# Minibinder substitutions at the surface of the repressor YvoA

Target, the HTH-type transcriptional repressor YvoA from Eubacteriales: MDFVLIMPMINQQPAYGYGIISKLERQKPLGKGTQIMNIVISNQFGIPIYEQIKEQIKTSILTGELPENAPLPSLRQLARDLQVSLVTTTRAYSELELEGFVQTMPGKGVYVKKINEALVRDKYLKEAEAALTAAAQRGKLAGLSVSDLHGMLDTIERAIK

Starting binder: DPEAFRTMFEVLAEYLAEKLEADGMDEDAEEFRREVERIEEEGGPDALQRAIALAERYEARRQ

Structure prediction before any mutation:
Amino acid sequence: MDFVLIMPMINQQPAYGYGIISKLERQKPLGKGTQIMNIVISNQFGIPIYEQIKEQIKTSILTGELPENAPLPSLRQLARDLQVSLVTTTRAYSELELEGFVQTMPGKGVYVKKINEALVRDKYLKEAEAALTAAAQRGKLAGLSVSDLHGMLDTIERAIK
Amino acid sequence: DPEAFRTMFEVLAEYLAEKLEADGMDEDAEEFRREVERIEEEGGPDALQRAIALAERYEARRQ
């Protein structure tokens, strides 16, 4: 089954990803062998900063941009690069480890774990559910019926094939 | 980093205590250090999460 995200709209939310990517692209990489991540932080939508960091790293892992055994930047390096508190980066990494996406290797740092197929499936199911919820809420505001929403989904499914 | 496990905990503790001291909140910094030490001594699977929650509370006091 081709489980394709309805999230092309998310990739086109300029305020969410726009300003911080531009800032990071102007800064030179540290050249320390740590892969530079394209993390974008936004003050919009009320999402905590640590959650924005966590979800973007999680997505990079799931898409393969951060492969198994890739090292993550240190807590201090990430805090400096993103201009956020070290408390914030510590929260993000700790939660990623609790969720099974990364592992602290004593003496070596934090690394990407081998991907569990259940984790991949769970991630995409949750994202699909959230997207459907948002669509239903906006549809209600637009006066759409449940039948209208089903028709929209059918059309979308054919287009993403 | 040879001390990544303990480094997360120790880095967090050092960072916030120093920030509190820089803001002139010396009593809060001393209390924070003591509480973190207690968390580290007690240990347990949630020790880091408890330290993060503590740090978030003290960081909010700086605001």
């Amino acid at each position: 089954m081709d489980f394709v995200l309805i999230m092309p709209m998310i990739n086109q939310q300029p305020a969410y990803g726009y300003g911080i990517i531009s800032k990071l692209e102007r800064q030179k990489p540290l050249g320390k062998g740590t892969q530079i991540m394209n993390i974008v932080i936004s003050n919009q939508f009320g999402i905590p900063i640590y959650e924005q960091i966590k979800e973007q790293i999680k997505t990079s892992i799931l898409t393969g941009e951060l492969p198994e055994n890739a090292p993550l930047p240190s807590l201090r390096q990430l805090a400096r690069d993103l201009q956020v508190s070290l408390v914030t980066t510590t929260r993000a990494y700790s939660e990623l480890e609790l969720e099974g996406f990364v592992q602290t290797m004593p003496g070596k740092g934090v690394y990407v774990k081998k991907i569990n197929e259940a984790l991949v499936r769970d991630k995409y199911l949750k994202e699909a559910e959230a997207a459907l919820t948002a669509a239903a809420q906006r549809g209600k505001l637009a006066g759409l019926s449940v039948s209208d929403l089903h028709g929209m989904l059918d059309t979308i499914e054919r287009a993403i094939k | 980093d040879p001390e990544a496990f303990r480094t997360m905990f120790e880095v967090l503790a050092e960072y916030l205590a120093e920030k509190l001291e820089a803001d002139g909140m010396d009593e809060d910094a001393e209390e924070f250090r003591r509480e973190v030490e207690r968390i580290e001594e007690e240990g347990g699977p949630d020790a880091l999460q408890r330290a993060i929650a503590l740090a978030e509370r003290y960081e909010a006091r700086r605001q």

The target site comprised nonpolar Leu75, Leu86 and Val87, positively charged Arg76 and Arg91, polar Ser85, Thr90 and Ser94, and a stretch from Thr104 to Gly109. The 63-residue binder met it mainly through helices 1 and 3; all higher residue numbers belong to the target. Every structure and binding effect described here was predicted by computation, not measured. Each variant was compared with the parent sequence, the best design up to that point.

## The faces of helices 1 and 3

The first variant combined Phe5Trp and Glu56Ile. Binder Phe5 had grazed target Pro106, and Glu56 had formed a salt bridge with target Arg91. Predicted binding was far weaker, and no reliable complex emerged. Isoleucine cannot pair with arginine's charge, a plausible cause, although the tryptophan may also have contributed.

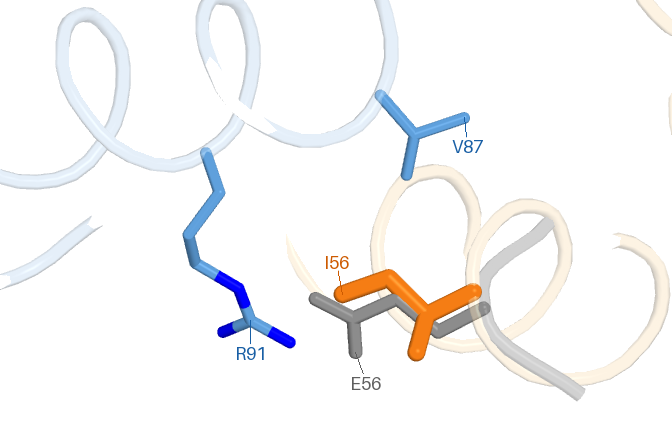
Glu56Ile overlaid on the parent pose near Val87 and Arg91, with the old side chain gray, the new one orange and target residues blue. Only one of the repeated predictions is pictured each time, with dashes for its possible hydrogen bonds; the text follows the consensus of the predictions, so the two can differ.

Pro2His, Val11Tyr, Tyr15Ile and Glu56Phe altered a proline with no stable contact, two residues resting on target Leu86, and the partner of Arg91. The set was computed to be strongly unfavorable. The binder's placement became uncertain, perhaps because the packing around Leu86 was reshaped just as the charge pair was removed.

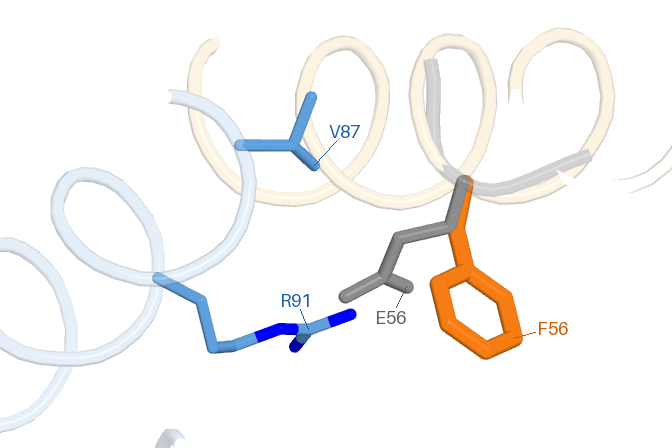
Glu56Phe overlaid on the parent pose beside target Val87 and Arg91.

Next came Pro2Glu, Glu3Pro, Met8Ile and Tyr15Phe. Positions 2 and 3 had no persistent contacts, while Met8 lay against target Leu75 and Tyr15 against Leu86. Predicted affinity fell sharply, and the binder could not be placed with confidence. Branched isoleucine may have fitted less well than flexible methionine, but its effect was not isolated.

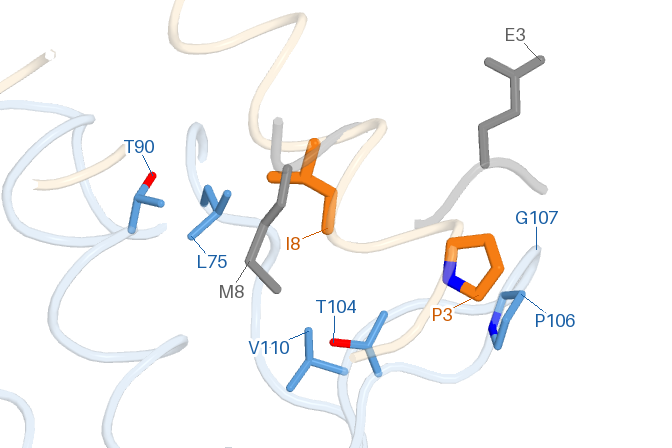
Met8Ile and Glu3Pro overlaid on the parent pose, with target Leu75, Thr90, Thr104 and Pro106.

Another variant carried Ala4Glu, Gln49Tyr, Glu56Trp and Glu59Val. Ala4 had skimmed the target's 104–109 stretch, Gln49 had hydrogen-bonded to Ser94 and touched Leu98, Glu56 had paired with Arg91, and Glu59 had hydrogen-bonded to Ser85 while lying on Val87. It was far inferior by the score and had no dependable pose. Stripping helix 3 of its polar contacts probably played a part.

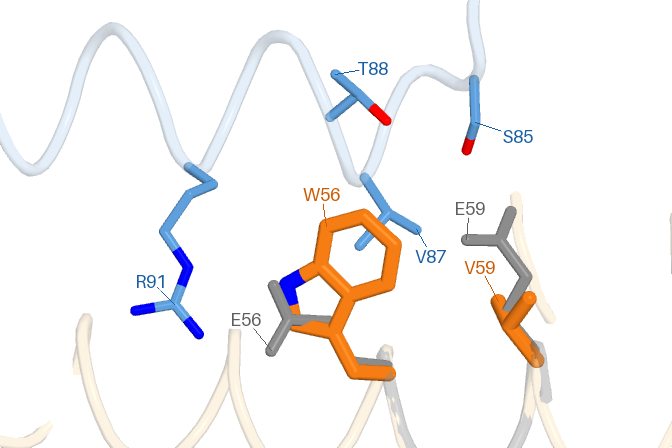
Glu56Trp and Glu59Val overlaid on the parent pose near target Ser85, Val87 and Arg91.

Leu12Lys, Glu14Ala, Ile52Val and Glu56Asp reached across both helices. Leu12 had covered target Val87 and Thr90, Ile52 had covered Thr90 and Arg91, and the glutamates had paired with Arg76 and Arg91, respectively. Predicted binding weakened greatly, leaving the pose unresolved. Putting a charge into the nonpolar center was probably costly, as was removing the partner of Arg76.

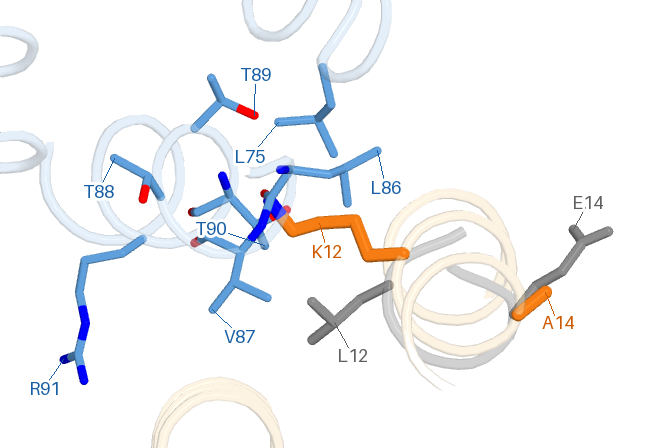
Leu12Lys and Glu14Ala overlaid on the parent pose, with target Leu75, Leu86, Val87 and Thr90.

## The N-terminal loop and neighboring helix positions

Glu3Asn and Leu48Ile changed a loop residue with no lasting contact and a helix 3 residue that brushed target Ser94. The pair was computed to be highly unfavorable, and no convincing complex formed. The parent's contacts did not explain so large an effect.

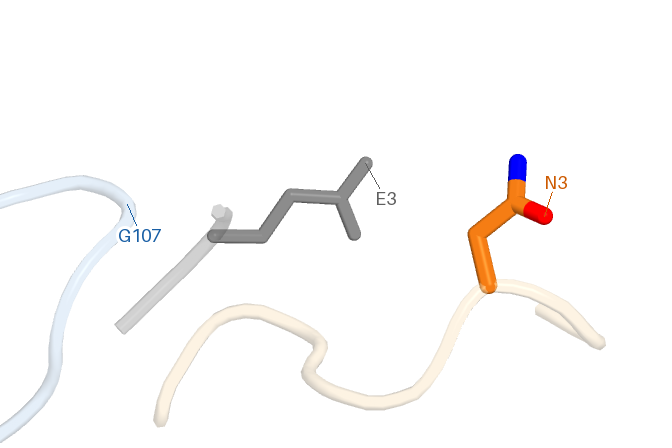
Glu3Asn overlaid on the parent pose near target Gly107.

With Met8His and Glu59Asp, the affected contacts were the packing on target Leu75 and the contacts with Ser85 and Val87. Predicted affinity dropped steeply, and the binding mode was uncertain. Polar histidine may suit a leucine surface poorly, and aspartate offers less carbon to cover a valine.

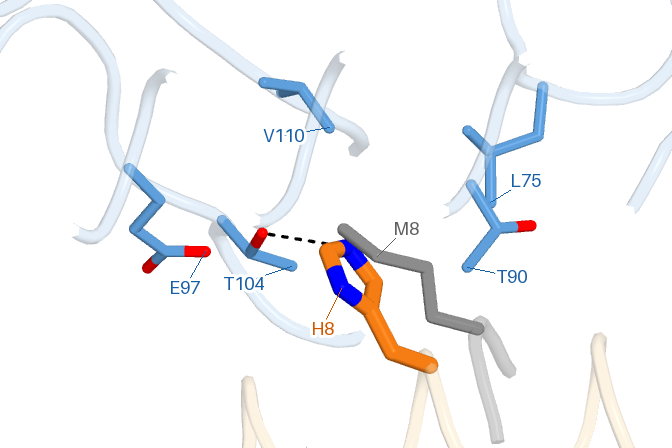
Met8His among target Leu75, Thr90, Glu97, Thr104 and Val110.

Ala4Ser, Val11Gly, Tyr15Leu and Glu56Asn involved the light contact with the target's 104–109 stretch, both residues on Leu86, and the Arg91 salt bridge. By the score, this variant was greatly inferior, with no trustworthy placement. Glycine removes a packing side chain and destabilizes helices, while asparagine lacks a charge; either could have mattered.

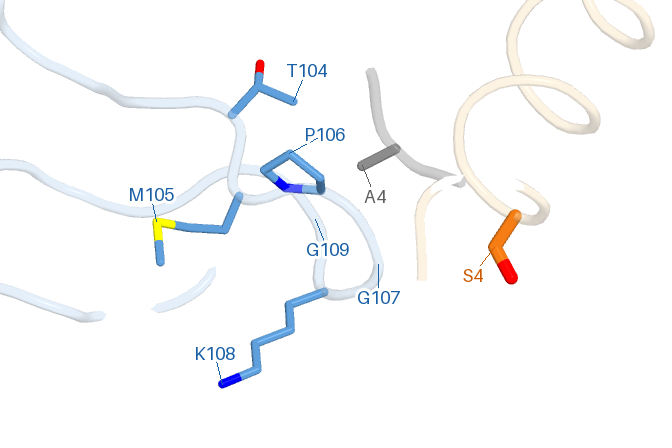
Ala4Ser overlaid on the parent pose beside target Thr104 through Gly109.

Ala4Ser was then paired with Gln49Glu, at the residue that had touched target Ser94 and Leu98. Predicted binding was stronger, and this variant became the parent sequence. Ser4 formed a backbone-to-backbone hydrogen bond with target Gly107, and Glu49 formed a salt bridge with Arg91. A second carboxylate beside that arginine was a reasonable source of the gain, though the two substitutions were not separated.

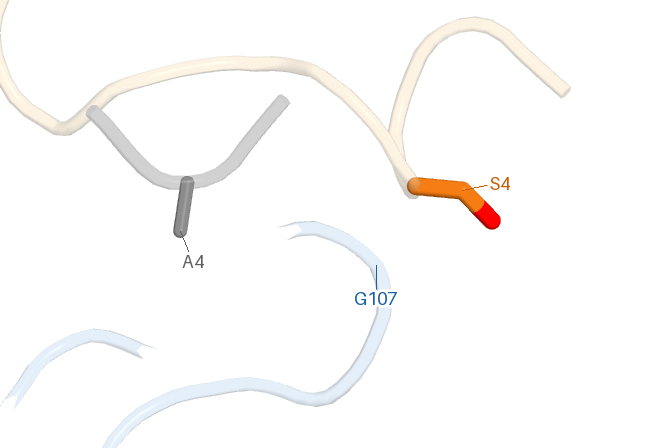
Ala4Ser near target Gly107, with the earlier binder overlaid on the variant's pose.

Phe5Ser and Thr7Ser followed in the binder's loop, where Phe5 had grazed target Gly107 and Thr7 had made no regular contact. Predicted affinity fell. The serines kept much the same contacts, and Tyr15 gained packing on target Ser85, but Met8 lost Tyr93 and Val11 lost Leu75. This suggested that helix 1 had shifted into a poorer fit.

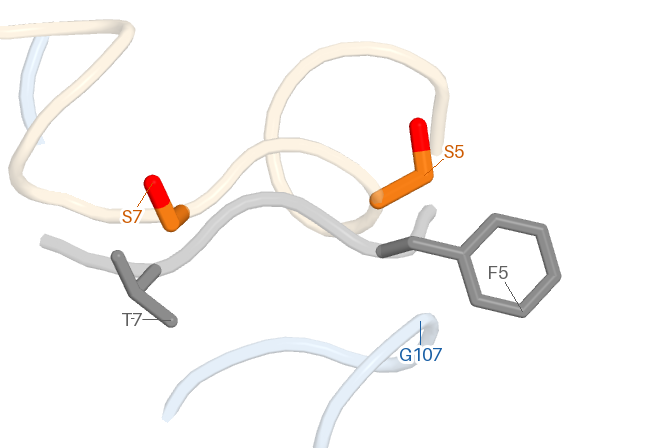
Phe5Ser and Thr7Ser with target Gly107.

Val11Tyr, Tyr15Asn, Leu48Gln and Ala55Ile were introduced together. Val11 had packed against target Leu75 and Leu86, Tyr15 against Leu86 and Val87, and Ala55 against Val87, while Leu48 had just reached Ser94. The combination was computed to be very unfavorable and gave no credible pose. Larger residues at 11 and 55 may have crowded the interface while asparagine left the nonpolar patch uncovered.

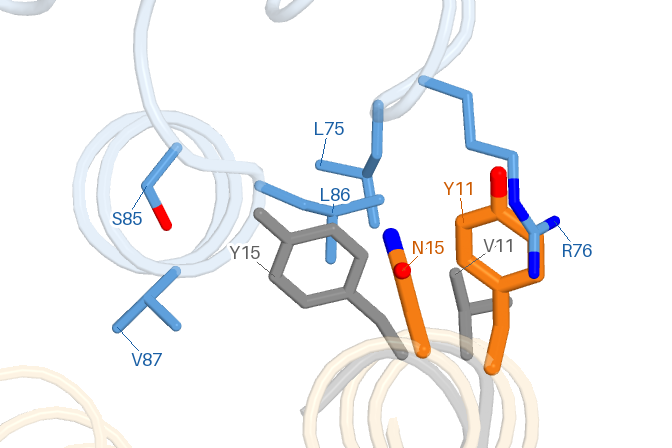
Tyr15Asn and Val11Tyr overlaid on the parent pose near target Leu75, Arg76, Leu86 and Val87.

Phe5Ser appeared again, now with Arg6Met, Met25Ser and Ala51Leu. Of the old residues, only Phe5 had touched the target, lightly, at Gly107. Predicted affinity rose greatly, and all four substitutions entered the parent sequence. Ser5 still grazed Gly107, Met6 brushed Arg76, and Ser25 and Leu51 made no stable target contact.

These slight contacts did not account for the gain. Removing a positive charge near target Arg76 may have eased repulsion, and Leu51 may have improved the binder's own packing. Ser5, present in both a weaker and a stronger predicted binder, could not be credited alone.

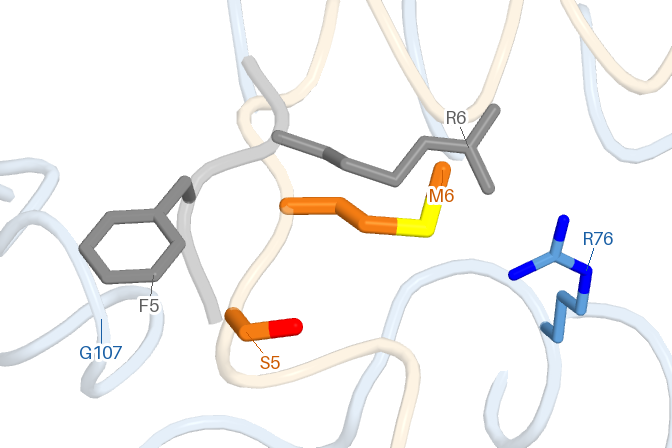
Phe5Ser and Arg6Met near target Arg76 and Gly107.

## Contacts around target Val87 and Arg91

Tyr15Leu and Ile52Gln replaced residues that had packed on target Leu86 and Val87, and on Thr90 and Arg91, respectively. Predicted binding was much weaker, with no well-defined complex. A smaller side chain at 15 and a polar one at 52 probably eroded the nonpolar contact on both helices.

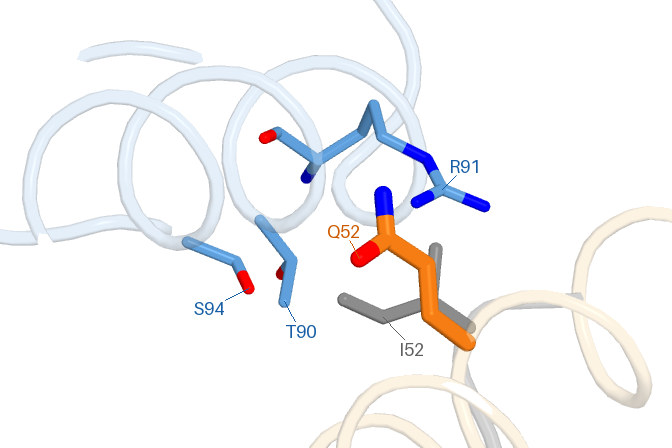
Ile52Gln overlaid on the parent pose beside target Thr90, Arg91 and Ser94.

Glu56Thr and Glu59Asp shortened the partner of target Arg91 and the residue contacting Ser85 and Val87. The result was far inferior by the score. Thr56 only skimmed Val87, and Asp59 kept the Ser85 hydrogen bond but lost its packing. Glu49 also lost its salt bridge, so Arg91 was deprived of both partners, a likely cost that a new backbone hydrogen bond from Ser4 to target Gly109 did not offset.

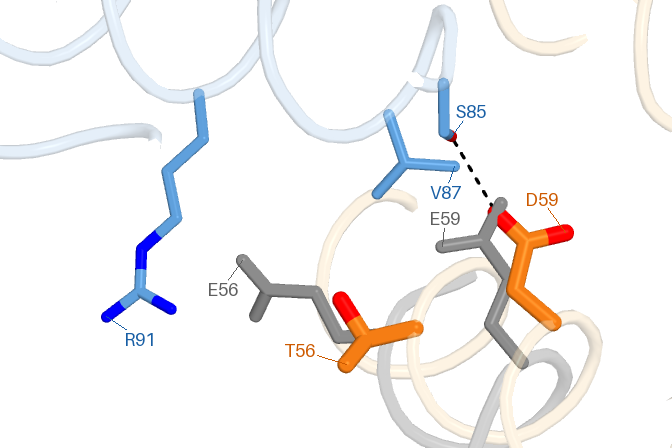
Glu56Thr and Glu59Asp with target Ser85, Val87 and Arg91.

In the next variant, Glu49Asp altered a partner of target Arg91, and Ala55Asn a residue resting on Val87. Predicted affinity fell a long way, and the binder found no assured position. Aspartate may have lacked the reach, or asparagine may have been too large and polar to sit against valine.

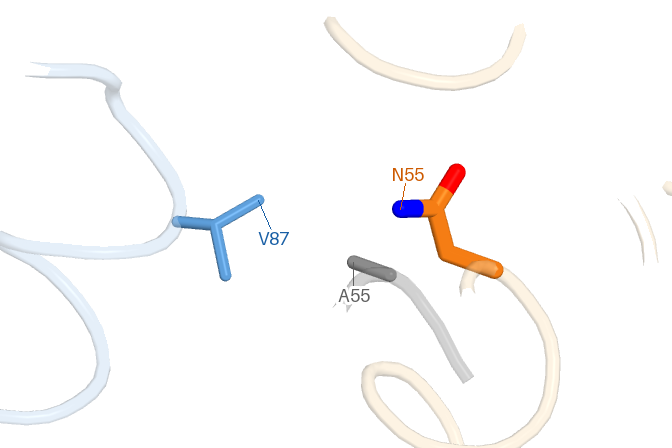
Ala55Asn beside target Val87.

Pro2Glu, Ala29Val, Glu40Arg and Ala53Arg lay outside the main interface; only Ala53 had made even a marginal contact, with target Arg91. Predicted binding was essentially unchanged, and the parent sequence was retained. Arg53 brought a like charge close to Arg91, while the others remained without stable contacts. Any repulsion was apparently small or offset.

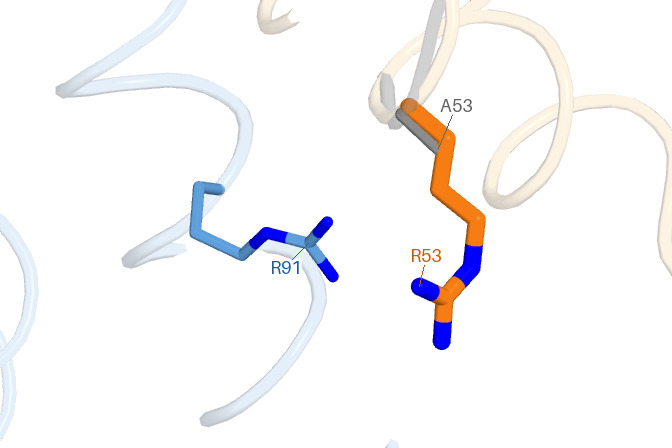
Ala53Arg near target Arg91.

Leu48Phe and Glu49Lys changed a residue grazing target Thr90 and Ser94 and a salt-bridge partner of Arg91. They were computed to be strongly unfavorable. Phe48 packed on Thr90 and Ser94, but Lys49 made no lasting contact. Elsewhere, Met8 lost Ser94, Glu14 lost Arg76 and Tyr15 lost Val87. The charge reversal, the bulky ring, or both had probably displaced the binder.

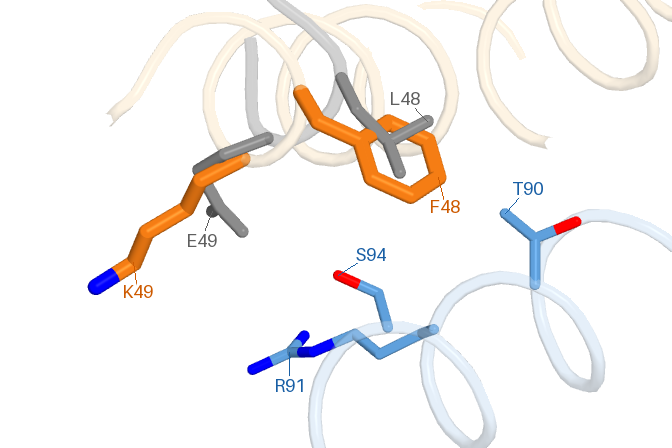
Leu48Phe and Glu49Lys with target Thr90, Arg91 and Ser94.

Asp1Phe, Glu14Met, Ala53Gly and Glu56Asp were also examined. Asp1 had brushed target Ser74, Ala53 had brushed Arg91, and Glu14 and Glu56 had paired with Arg76 and Arg91. Predicted binding became far weaker. Asp56 preserved its salt bridge and Gly53 its light contact, whereas Phe1 and Met14 had no stable partners. The lost Arg76 pairing was a likely contributor, possibly compounded by glycine loosening helix 3.

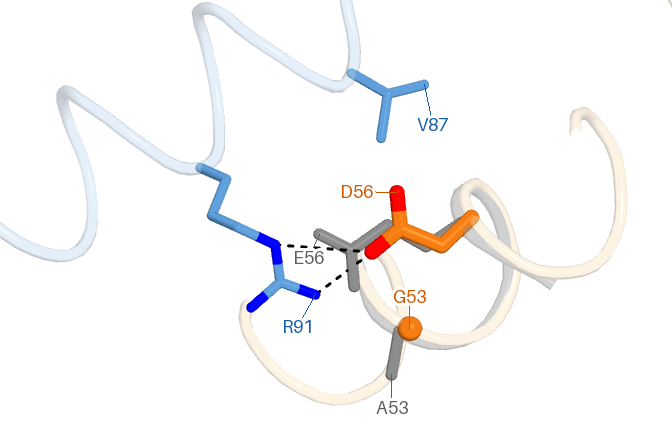
Glu56Asp and Ala53Gly near target Val87 and Arg91.

## The complete interface

The best design carried Ala4Ser, Phe5Ser, Arg6Met, Met25Ser, Gln49Glu and Ala51Leu, and was far superior to the starting binder by the score.

Final binder: DPESSMTMFEVLAEYLAEKLEADGSDEDAEEFRREVERIEEEGGPDALERLIALAERYEARRQ

Its interface was modelled with confidence. Binder Glu3, though never replaced in this lineage, now formed a salt bridge with target Arg76 and hydrogen bonds to Ser74 and the backbone of Leu75 and Arg76. The backbone of binder Ser4 bonded to that of target Lys108.

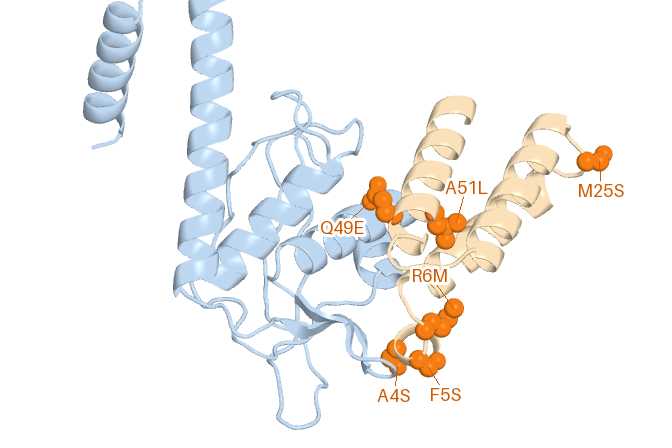
The final complex, with the target pale blue, the binder pale orange and side chains that differ from the start as orange spheres.

The predictions favored a nonpolar center: binder Met8, Val11, Leu12 and Tyr15 over target Leu75, Leu86 and Val87, Ile52 against Thr90 and Arg91, and small Ala55 against Val87. Around it they favored glutamates, at 3 and 14 for target Arg76, at 49 and 56 for Arg91, and at 59 for Ser85. Variants that resized the central residues, made them polar, or shortened, neutralized or reversed these glutamates all had much weaker predicted binding. Because substitutions always came in groups, these preferences were inferred from the overall pattern, which argued for preserving the central packing and keeping both target arginines paired with acidic side chains.